# Fitting a nanobody to a YolD-like family protein

How does a binder grip a surface where acidic side chains sit among oily and aromatic ones, beside a strand with exposed backbone? Polar groups need new partners when they lose their water, while nonpolar groups need a close fit. That is the problem at this site on a YolD-like family protein from Oceanobacillus. All structures and outcomes here are model predictions, not experimental results.

Target sequence: MNDRGSIKWTAMMLPEHVEYLRKKKKESQKISKPVIDAQQLDYMEQQLQFATINNSSITITYYDDGEMQTTTCQASNIKVTKKHLQLNMDNDTLEFPLNNLLNIESE

Starting nanobody: QVQLVESGGGLVQAGGSLRLSCAASGFTVSDYSMAWFRRAPGKEREFVAAIGLSGGSQYYTDSVKGRFTISRDHAKNTVSLQMNSLRPEDTAVYYCARAREFVRFNREDSYDYWGQGTRVTVSA

Computed backbone of the complex, before any changes:
Amino acid sequence: MNDRGSIKWTAMMLPEHVEYLRKKKKESQKISKPVIDAQQLDYMEQQLQFATINNSSITITYYDDGEMQTTTCQASNIKVTKKHLQLNMDNDTLEFPLNNLLNIESE
Amino acid sequence: QVQLVESGGGLVQAGGSLRLSCAASGFTVSDYSMAWFRRAPGKEREFVAAIGLSGGSQYYTDSVKGRFTISRDHAKNTVSLQMNSLRPEDTAVYYCARAREFVRFNREDSYDYWGQGTRVTVSA
């Protein structure tokens, strides 16, 4: 058997069967909220300070309803309080608890 | 029980001012992002203003910027909307709302508790 035969066979599945399999895979991929430690918190704070001073972009990773999500923005678009992060985007303003913030990486 | 009760609506001439108040019970207004939405006759409910959990974070729809001010009063457990330079286009029922923890301020579905609304009519 060759790889093209196997791939072709799988691609010919009925649409409703494909949709069911995608839904099952998505549900199984939900994760519990990761716990971050003090070293990671210090790292994220340093990255935000660095990006703010250098007027550079950052990439943030946050937890939302069983998934990790990633957004790139300018450091000036973020406000951080003791308990919350606010992100100003072009058409949107998002606010969520700091406990859901997982990573900040400067470019 | 979480409850939101709006007051301060009424009839006002164009160019006038009104102050809306939203009394909250069952929670502390300083612990949640809060918003005002409005529904004009024949239209869908639309975002007007929000106040976030960072002390200086206030957001307004473009048509009300510079004329409306959202604020909260921790001692009275209220959220207010000061409306100045009112126009006939501001005629609507105004609703107070409390946000979920994950909120996109201009999205109606980010709010889980709503008041009954207070009517504002701005005559030409």

Numbering runs sequentially along each chain, without an antibody scheme. At the start, the nanobody's CDR3 loop pairs with the backbone of target Thr93 and Glu95, with CDR1 and CDR2 making contacts nearby. Every mutation is in the nanobody, and each variant is built on and compared with the template, the best design so far.

## 1. What does leucine in place of Val103 do?

The variant is expected to be a much weaker binder. Val103 rests against target Glu95 and shares a backbone hydrogen bond with it, whereas the leucine variant cannot be placed reliably. Valine's branched beta carbon favors an extended backbone, so the longer leucine may suit this pairing less well.

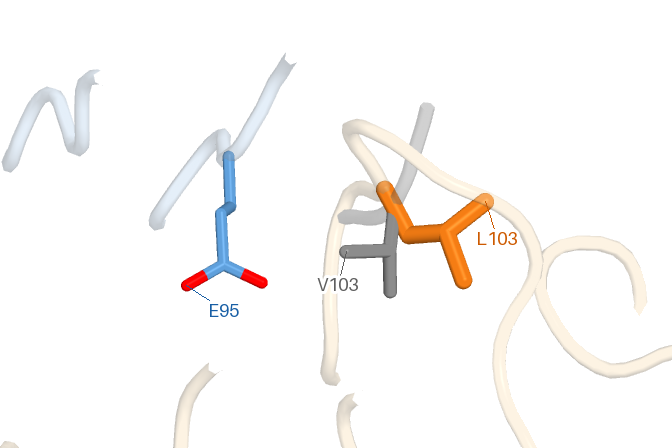
Leucine (orange) in place of Val103 (gray), laid onto the template's pose, with target Glu95 in blue. These views use one predicted model apiece and draw its polar contacts as dashes; the text goes by what most predictions agree on, which may be fewer bonds.

## 2. How about tyrosine in place of Phe102 and asparagine in place of Val103?

A much weaker binder is expected. Phe102 lies against target Tyr62, Asp64, Leu94, Phe96 and Asn100, and Val103 holds the strand beside it. Both mutations add polarity, which may be costly to bury, but no dependable complex emerges and their effects cannot be separated.

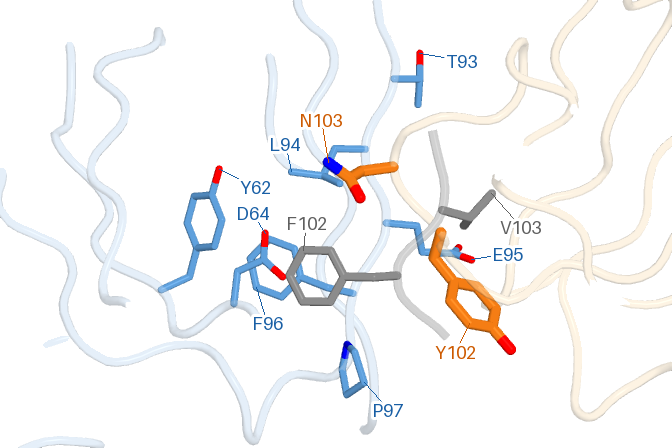
Tyrosine and asparagine in place of Phe102 and Val103, laid onto the template's pose near target Tyr62, Glu95 and Phe96.

## 3. What follows from serine in place of Gly52 and leucine in place of Phe105?

This pair is expected to bind far more weakly. Gly52 only grazes target Gln86 and Glu95, while Phe105 pairs with the backbone of target Thr93 and covers both Thr93 and Glu95. Losing that broad ring is a plausible cause, though the serine may contribute and the variant's position is uncertain.

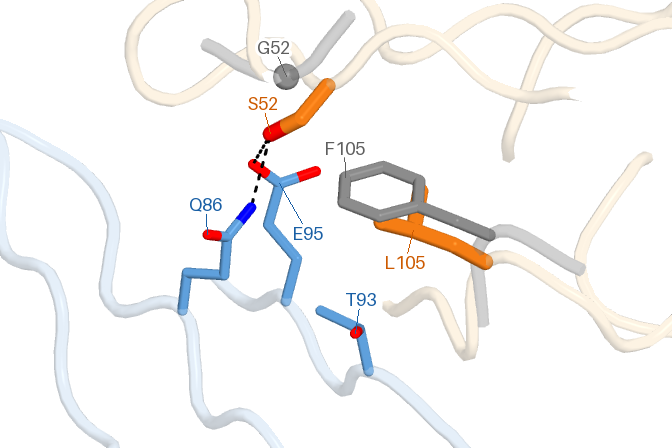
Leucine in place of Phe105 and serine in place of Gly52, with target Gln86, Thr93 and Glu95.

## 4. What happens with arginine in place of both Gly52 and Asn106?

The result is expected to be a stronger binder, and both mutations enter the template. Arg106 keeps the asparagine's hydrogen bond to the backbone of target Asn91, and adds packing and a backbone hydrogen bond to target Asp92. Arg52 merely brushes the surface.

Elsewhere, the nanobody's Arg104 trades packing on target Asp92 for Leu94 and gains a salt bridge to target Asp64, while its Leu53 and Ser57 lose hydrogen bonds. Added positive charge probably suits this acidic site, but neither mutation can take the credit alone.

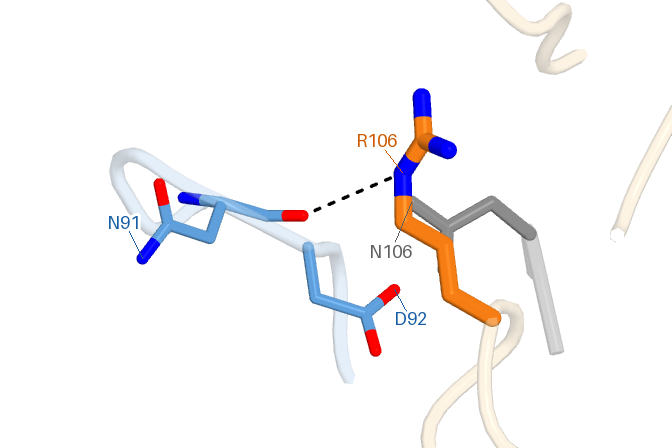
Arginine in place of Asn106, with target Asn91 and Asp92.

## 5. How does aspartate in place of Phe102 fare?

It is expected to make a much weaker binder. The ring's contacts with target Tyr62, Asp64, Leu94 and Phe96 give way to no convincing arrangement. A carboxylate here would probably be stripped of water by the nonpolar neighbors and repelled by target Asp64.

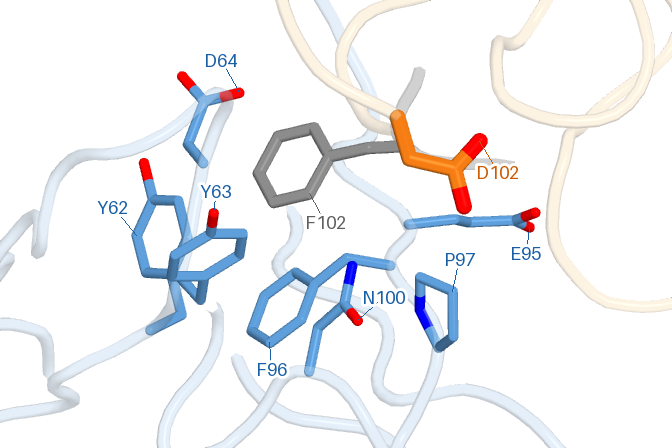
Aspartate in place of Phe102, with target Tyr62, Asp64 and Phe96.

## 6. What comes of threonine in place of Ser54 and glutamine in place of Phe105?

Expected binding is far weaker. Ser54 hydrogen-bonds to target Thr81, His84 and Gln86, and Phe105 lies across target Thr93 and Glu95. The variant's contacts are unresolved, but threonine's extra methyl could crowd its neighbors, and flexible, polar glutamine may be a poor substitute for a ring.

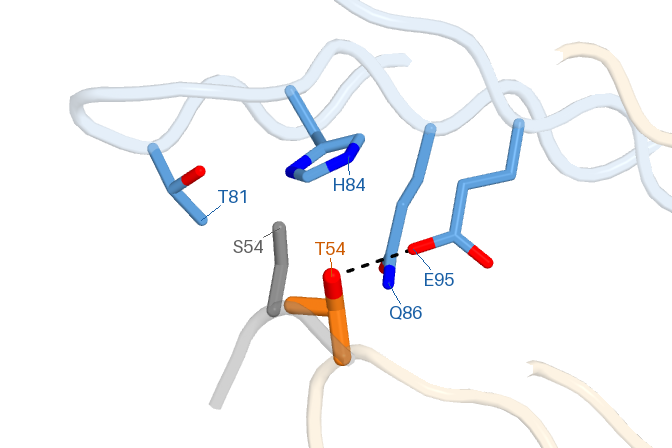
Threonine in place of Ser54, with target Thr81, His84, Gln86 and Glu95.

## 7. What about alanine in place of Ser33 and isoleucine in place of Val103?

Together they are expected to give a much weaker binder. Both original residues meet target Glu95, and the variant finds no well-defined position. Alanine removes a hydrogen-bonding hydroxyl and isoleucine adds bulk while keeping valine's branching, so either could be responsible.

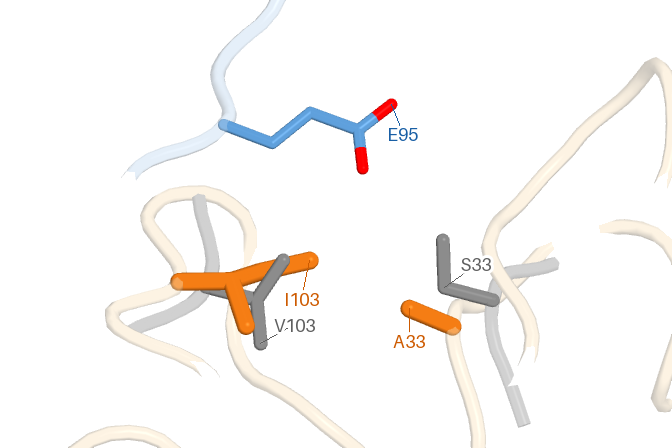
Isoleucine in place of Val103 and alanine in place of Ser33, with target Glu95.

## 8. What is the effect of serine in place of Arg106?

A weaker binder is expected, so arginine stays. Serine hydrogen-bonds to target Asp92, but gives up arginine's packing there and its bond to the backbone of target Asn91. The salt bridge from the nanobody's Arg104 to target Asp64 also disappears. This single mutation suggests that arginine's reach, its charge or both are useful.

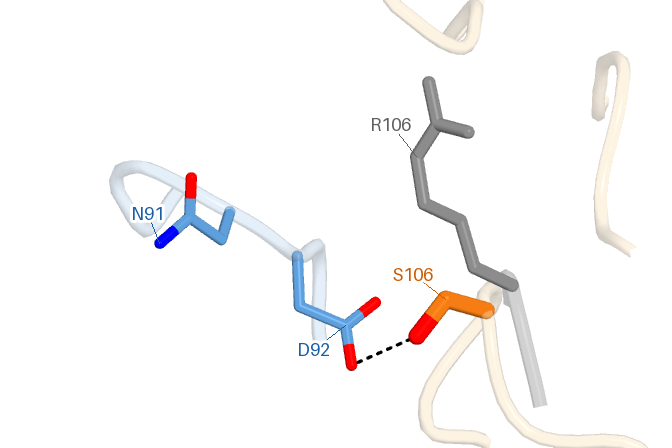
Serine in place of Arg106, with target Asn91 and Asp92.

## 9. How do leucine in place of Phe102 and arginine in place of Phe105 fare?

The variant is expected to be a far weaker binder. It removes one ring from the patch around target Tyr62 and Phe96 and another from target Thr93 and Glu95, and no trustworthy complex results. Any attraction between arginine and the nearby acids seems insufficient, though the loss cannot be assigned to either mutation.

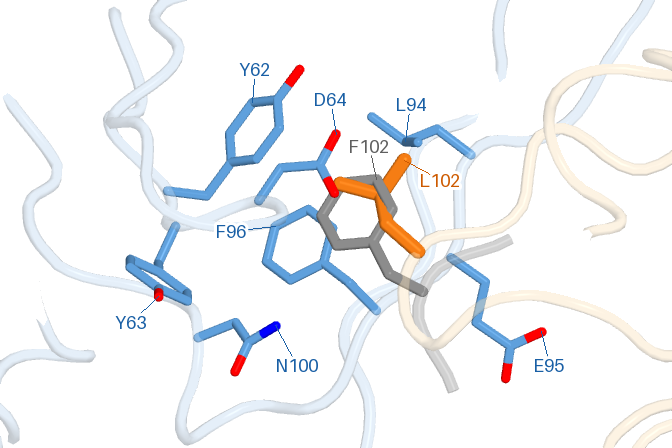
Leucine in place of Phe102, with target Tyr62, Asp64, Leu94 and Phe96.

## 10. What does tyrosine in place of Arg104 change?

It is expected to make a stronger binder, and it joins the template. Arginine forms a salt bridge with target Asp64 and touches Leu94, whereas tyrosine lies against both Met89 and Leu94 of the target. Those nonpolar side chains may be better served by a ring.

Charge pairing is also redistributed: the nanobody's Arg100 takes over target Asp64, and its Arg52 pairs with target Glu95. The hydrogen bond from nanobody Ser33 to that glutamate is lost.

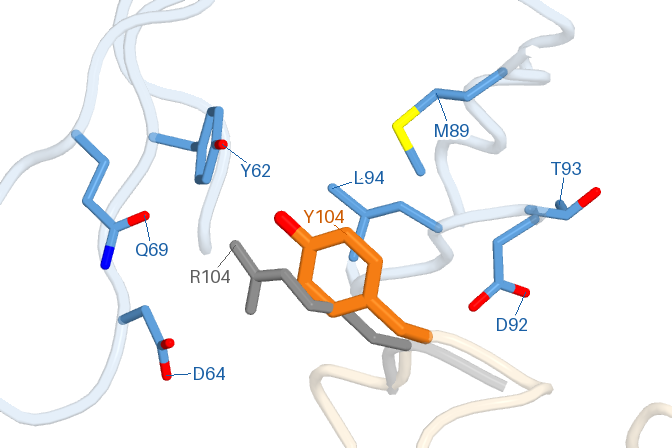
Tyrosine in place of Arg104, with target Asp64, Met89 and Leu94.

## 11. What does leucine in place of Phe105 do on its own?

Binding is expected to be much weaker. Phe105 spans target Thr93 and Glu95 while its backbone bonds to target Asp92 and Thr93; with leucine, the placement becomes unreliable. Unlike variant 3, this one isolates the mutation, and it suggests that a nonpolar side chain is not enough without the ring's size or flatness.

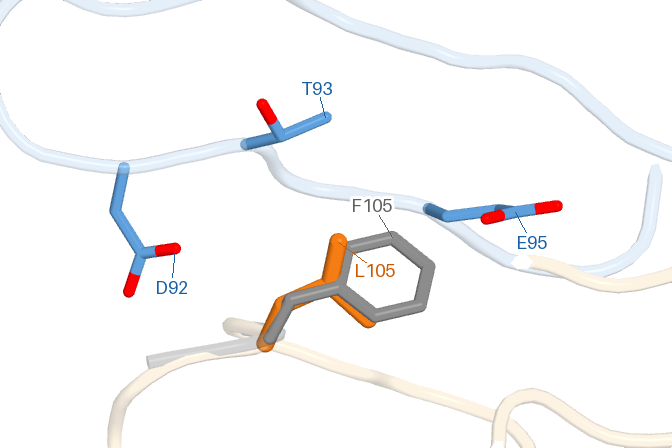
Leucine in place of Phe105, with target Asp92, Thr93 and Glu95.

## 12. How about tryptophan in place of Glu101?

The expectation is a much weaker binder. Glu101 leans on target Pro97, and the variant has no credible bound arrangement. Although aromatic rings often stack well on proline, tryptophan may be too bulky here or may disturb the loop.

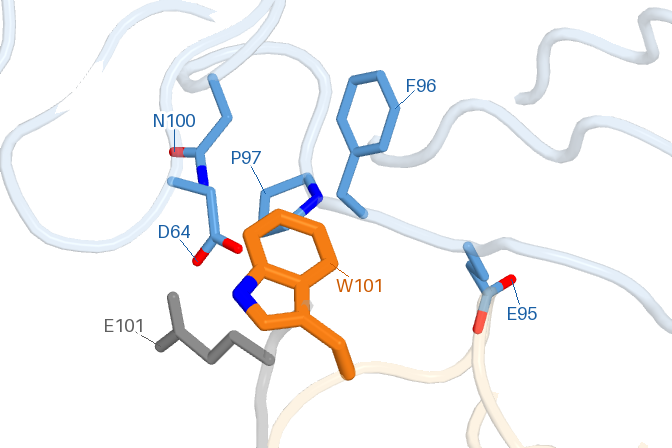
Tryptophan in place of Glu101, laid onto the template's pose near target Phe96, Pro97 and Asn100.

## 13. What follows from glycine in place of Arg100 and isoleucine in place of Glu101?

This variant is expected to bind far more weakly. Glycine cannot keep Arg100's salt bridge to target Asp64 and may loosen the loop, while isoleucine changes the side chain facing target Pro97. With the complex poorly defined, the share of each remains unknown.

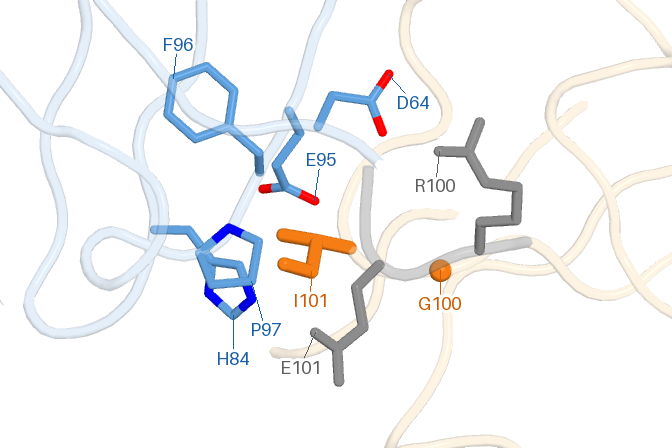
Glycine and isoleucine in place of Arg100 and Glu101, laid onto the template's pose near target Asp64 and Pro97.

## 14. What happens with glycine in place of Arg52 and valine in place of Phe102?

A stronger binder is expected, and both mutations are carried forward. Glycine gives up the salt bridge to target Glu95, and valine keeps contact with target Tyr62, Asp64 and Phe96 but not Leu94. In return, the nanobody's Ser33 and Leu53 regain hydrogen bonds to target Glu95, as does its Ser57 to target Gln86.

Removing the arginine may let CDR1 and CDR2 settle, and valine may favor an extended CDR3. Neither effect is isolated.

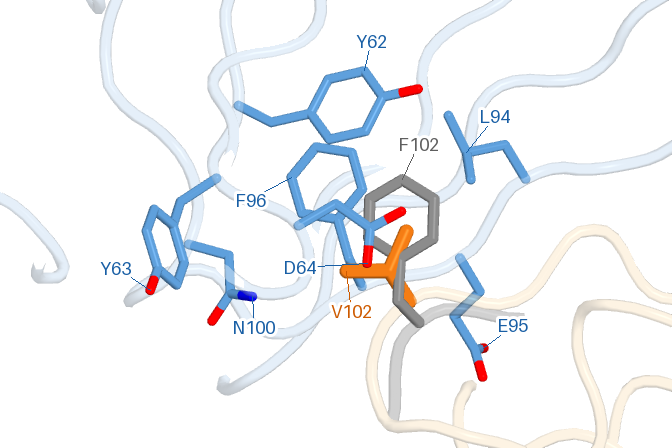
Valine in place of Phe102, with target Tyr62, Asp64, Leu94 and Phe96.

## 15. What comes of isoleucine in place of Ser54 and arginine in place of Tyr104?

The pair is expected to make a much weaker binder. Isoleucine touches target Thr81, His84 and Gln86 but lacks serine's side-chain hydrogen bond to target Glu95, and nanobody Ser57 loses its bond to target Gln86. Arginine keeps only the contact with target Met89, dropping tyrosine's hydrogen bond to target Tyr62 and its packing against Asp92 and Leu94. Either set of losses could matter.

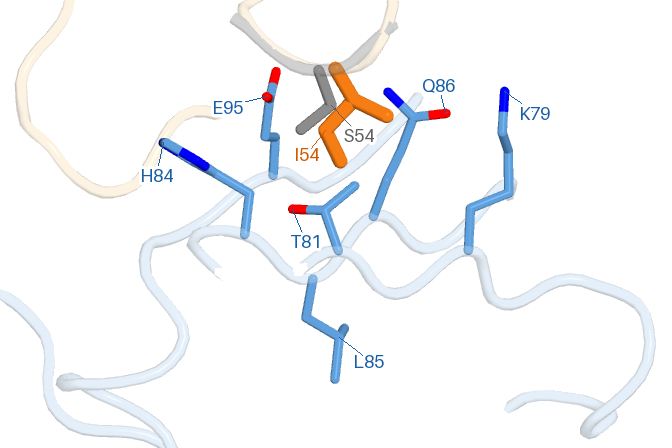
Isoleucine in place of Ser54, with target Thr81, His84, Gln86 and Glu95.

## 16. What about tyrosine in place of both Val102 and Val103?

Far weaker binding is expected. Tyr102 hydrogen-bonds to target Tyr62 and reaches Gln69 and Leu94, but leaves target Phe96. Tyr103 keeps the backbone pairing and adds a hydrogen bond to target Glu95, while the nanobody's Ser33 and Leu53 lose theirs. The larger rings may win their contacts at the expense of the neighboring loops.

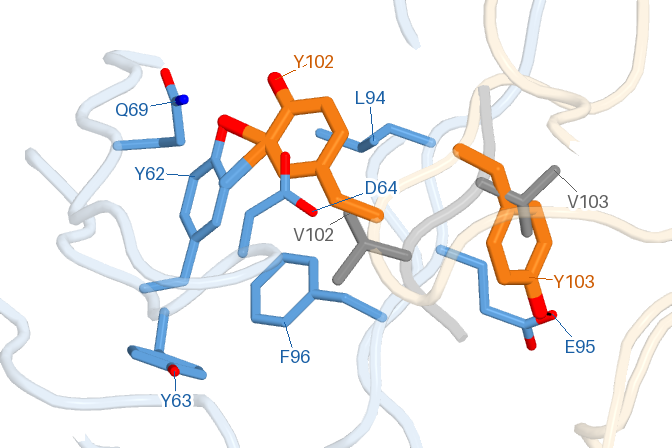
Tyrosine in place of Val102 and Val103, with target Tyr62, Gln69, Glu95 and Phe96.

## Which design ranks highest?

Variant 14 does, and it is expected to be a much stronger binder than the start, with a confidently modelled interface. It carries Val102, Tyr104 and Arg106, and position 52 is glycine again.

Its sequence: QVQLVESGGGLVQAGGSLRLSCAASGFTVSDYSMAWFRRAPGKEREFVAAIGLSGGSQYYTDSVKGRFTISRDHAKNTVSLQMNSLRPEDTAVYYCARAREVVYFRREDSYDYWGQGTRVTVSA

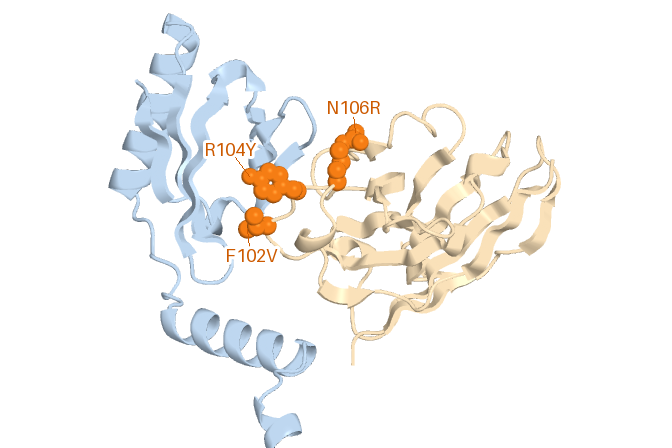
The whole final complex, with the target pale blue, the nanobody pale orange and the side chains that differ from the start as orange spheres.

## What does this target want from a binder?

The predictions favor a CDR3 that pairs with the backbone of target Thr93 and Glu95, using a compact valine at 103 and an aromatic ring at 105. Around that core, they favor a nonpolar side chain at 102, where valine suffices, and tyrosine at 104 against target Met89 and Leu94. Arginines at 100 and 106 meet target Asp64 and Asp92, and the nanobody's Glu101 rests on target Pro97.

In CDR1 and CDR2, the favored design keeps glycine at 52 and serines at 33, 54 and 57, whose hydroxyls satisfy target Glu95 and Gln86.

The predictions disfavor tryptophan at 101, an acid at 102, leucine at 103 or 105, and serine at 106. Paired mutations also caution against added bulk that disrupts the hydrogen bonds around target Glu95.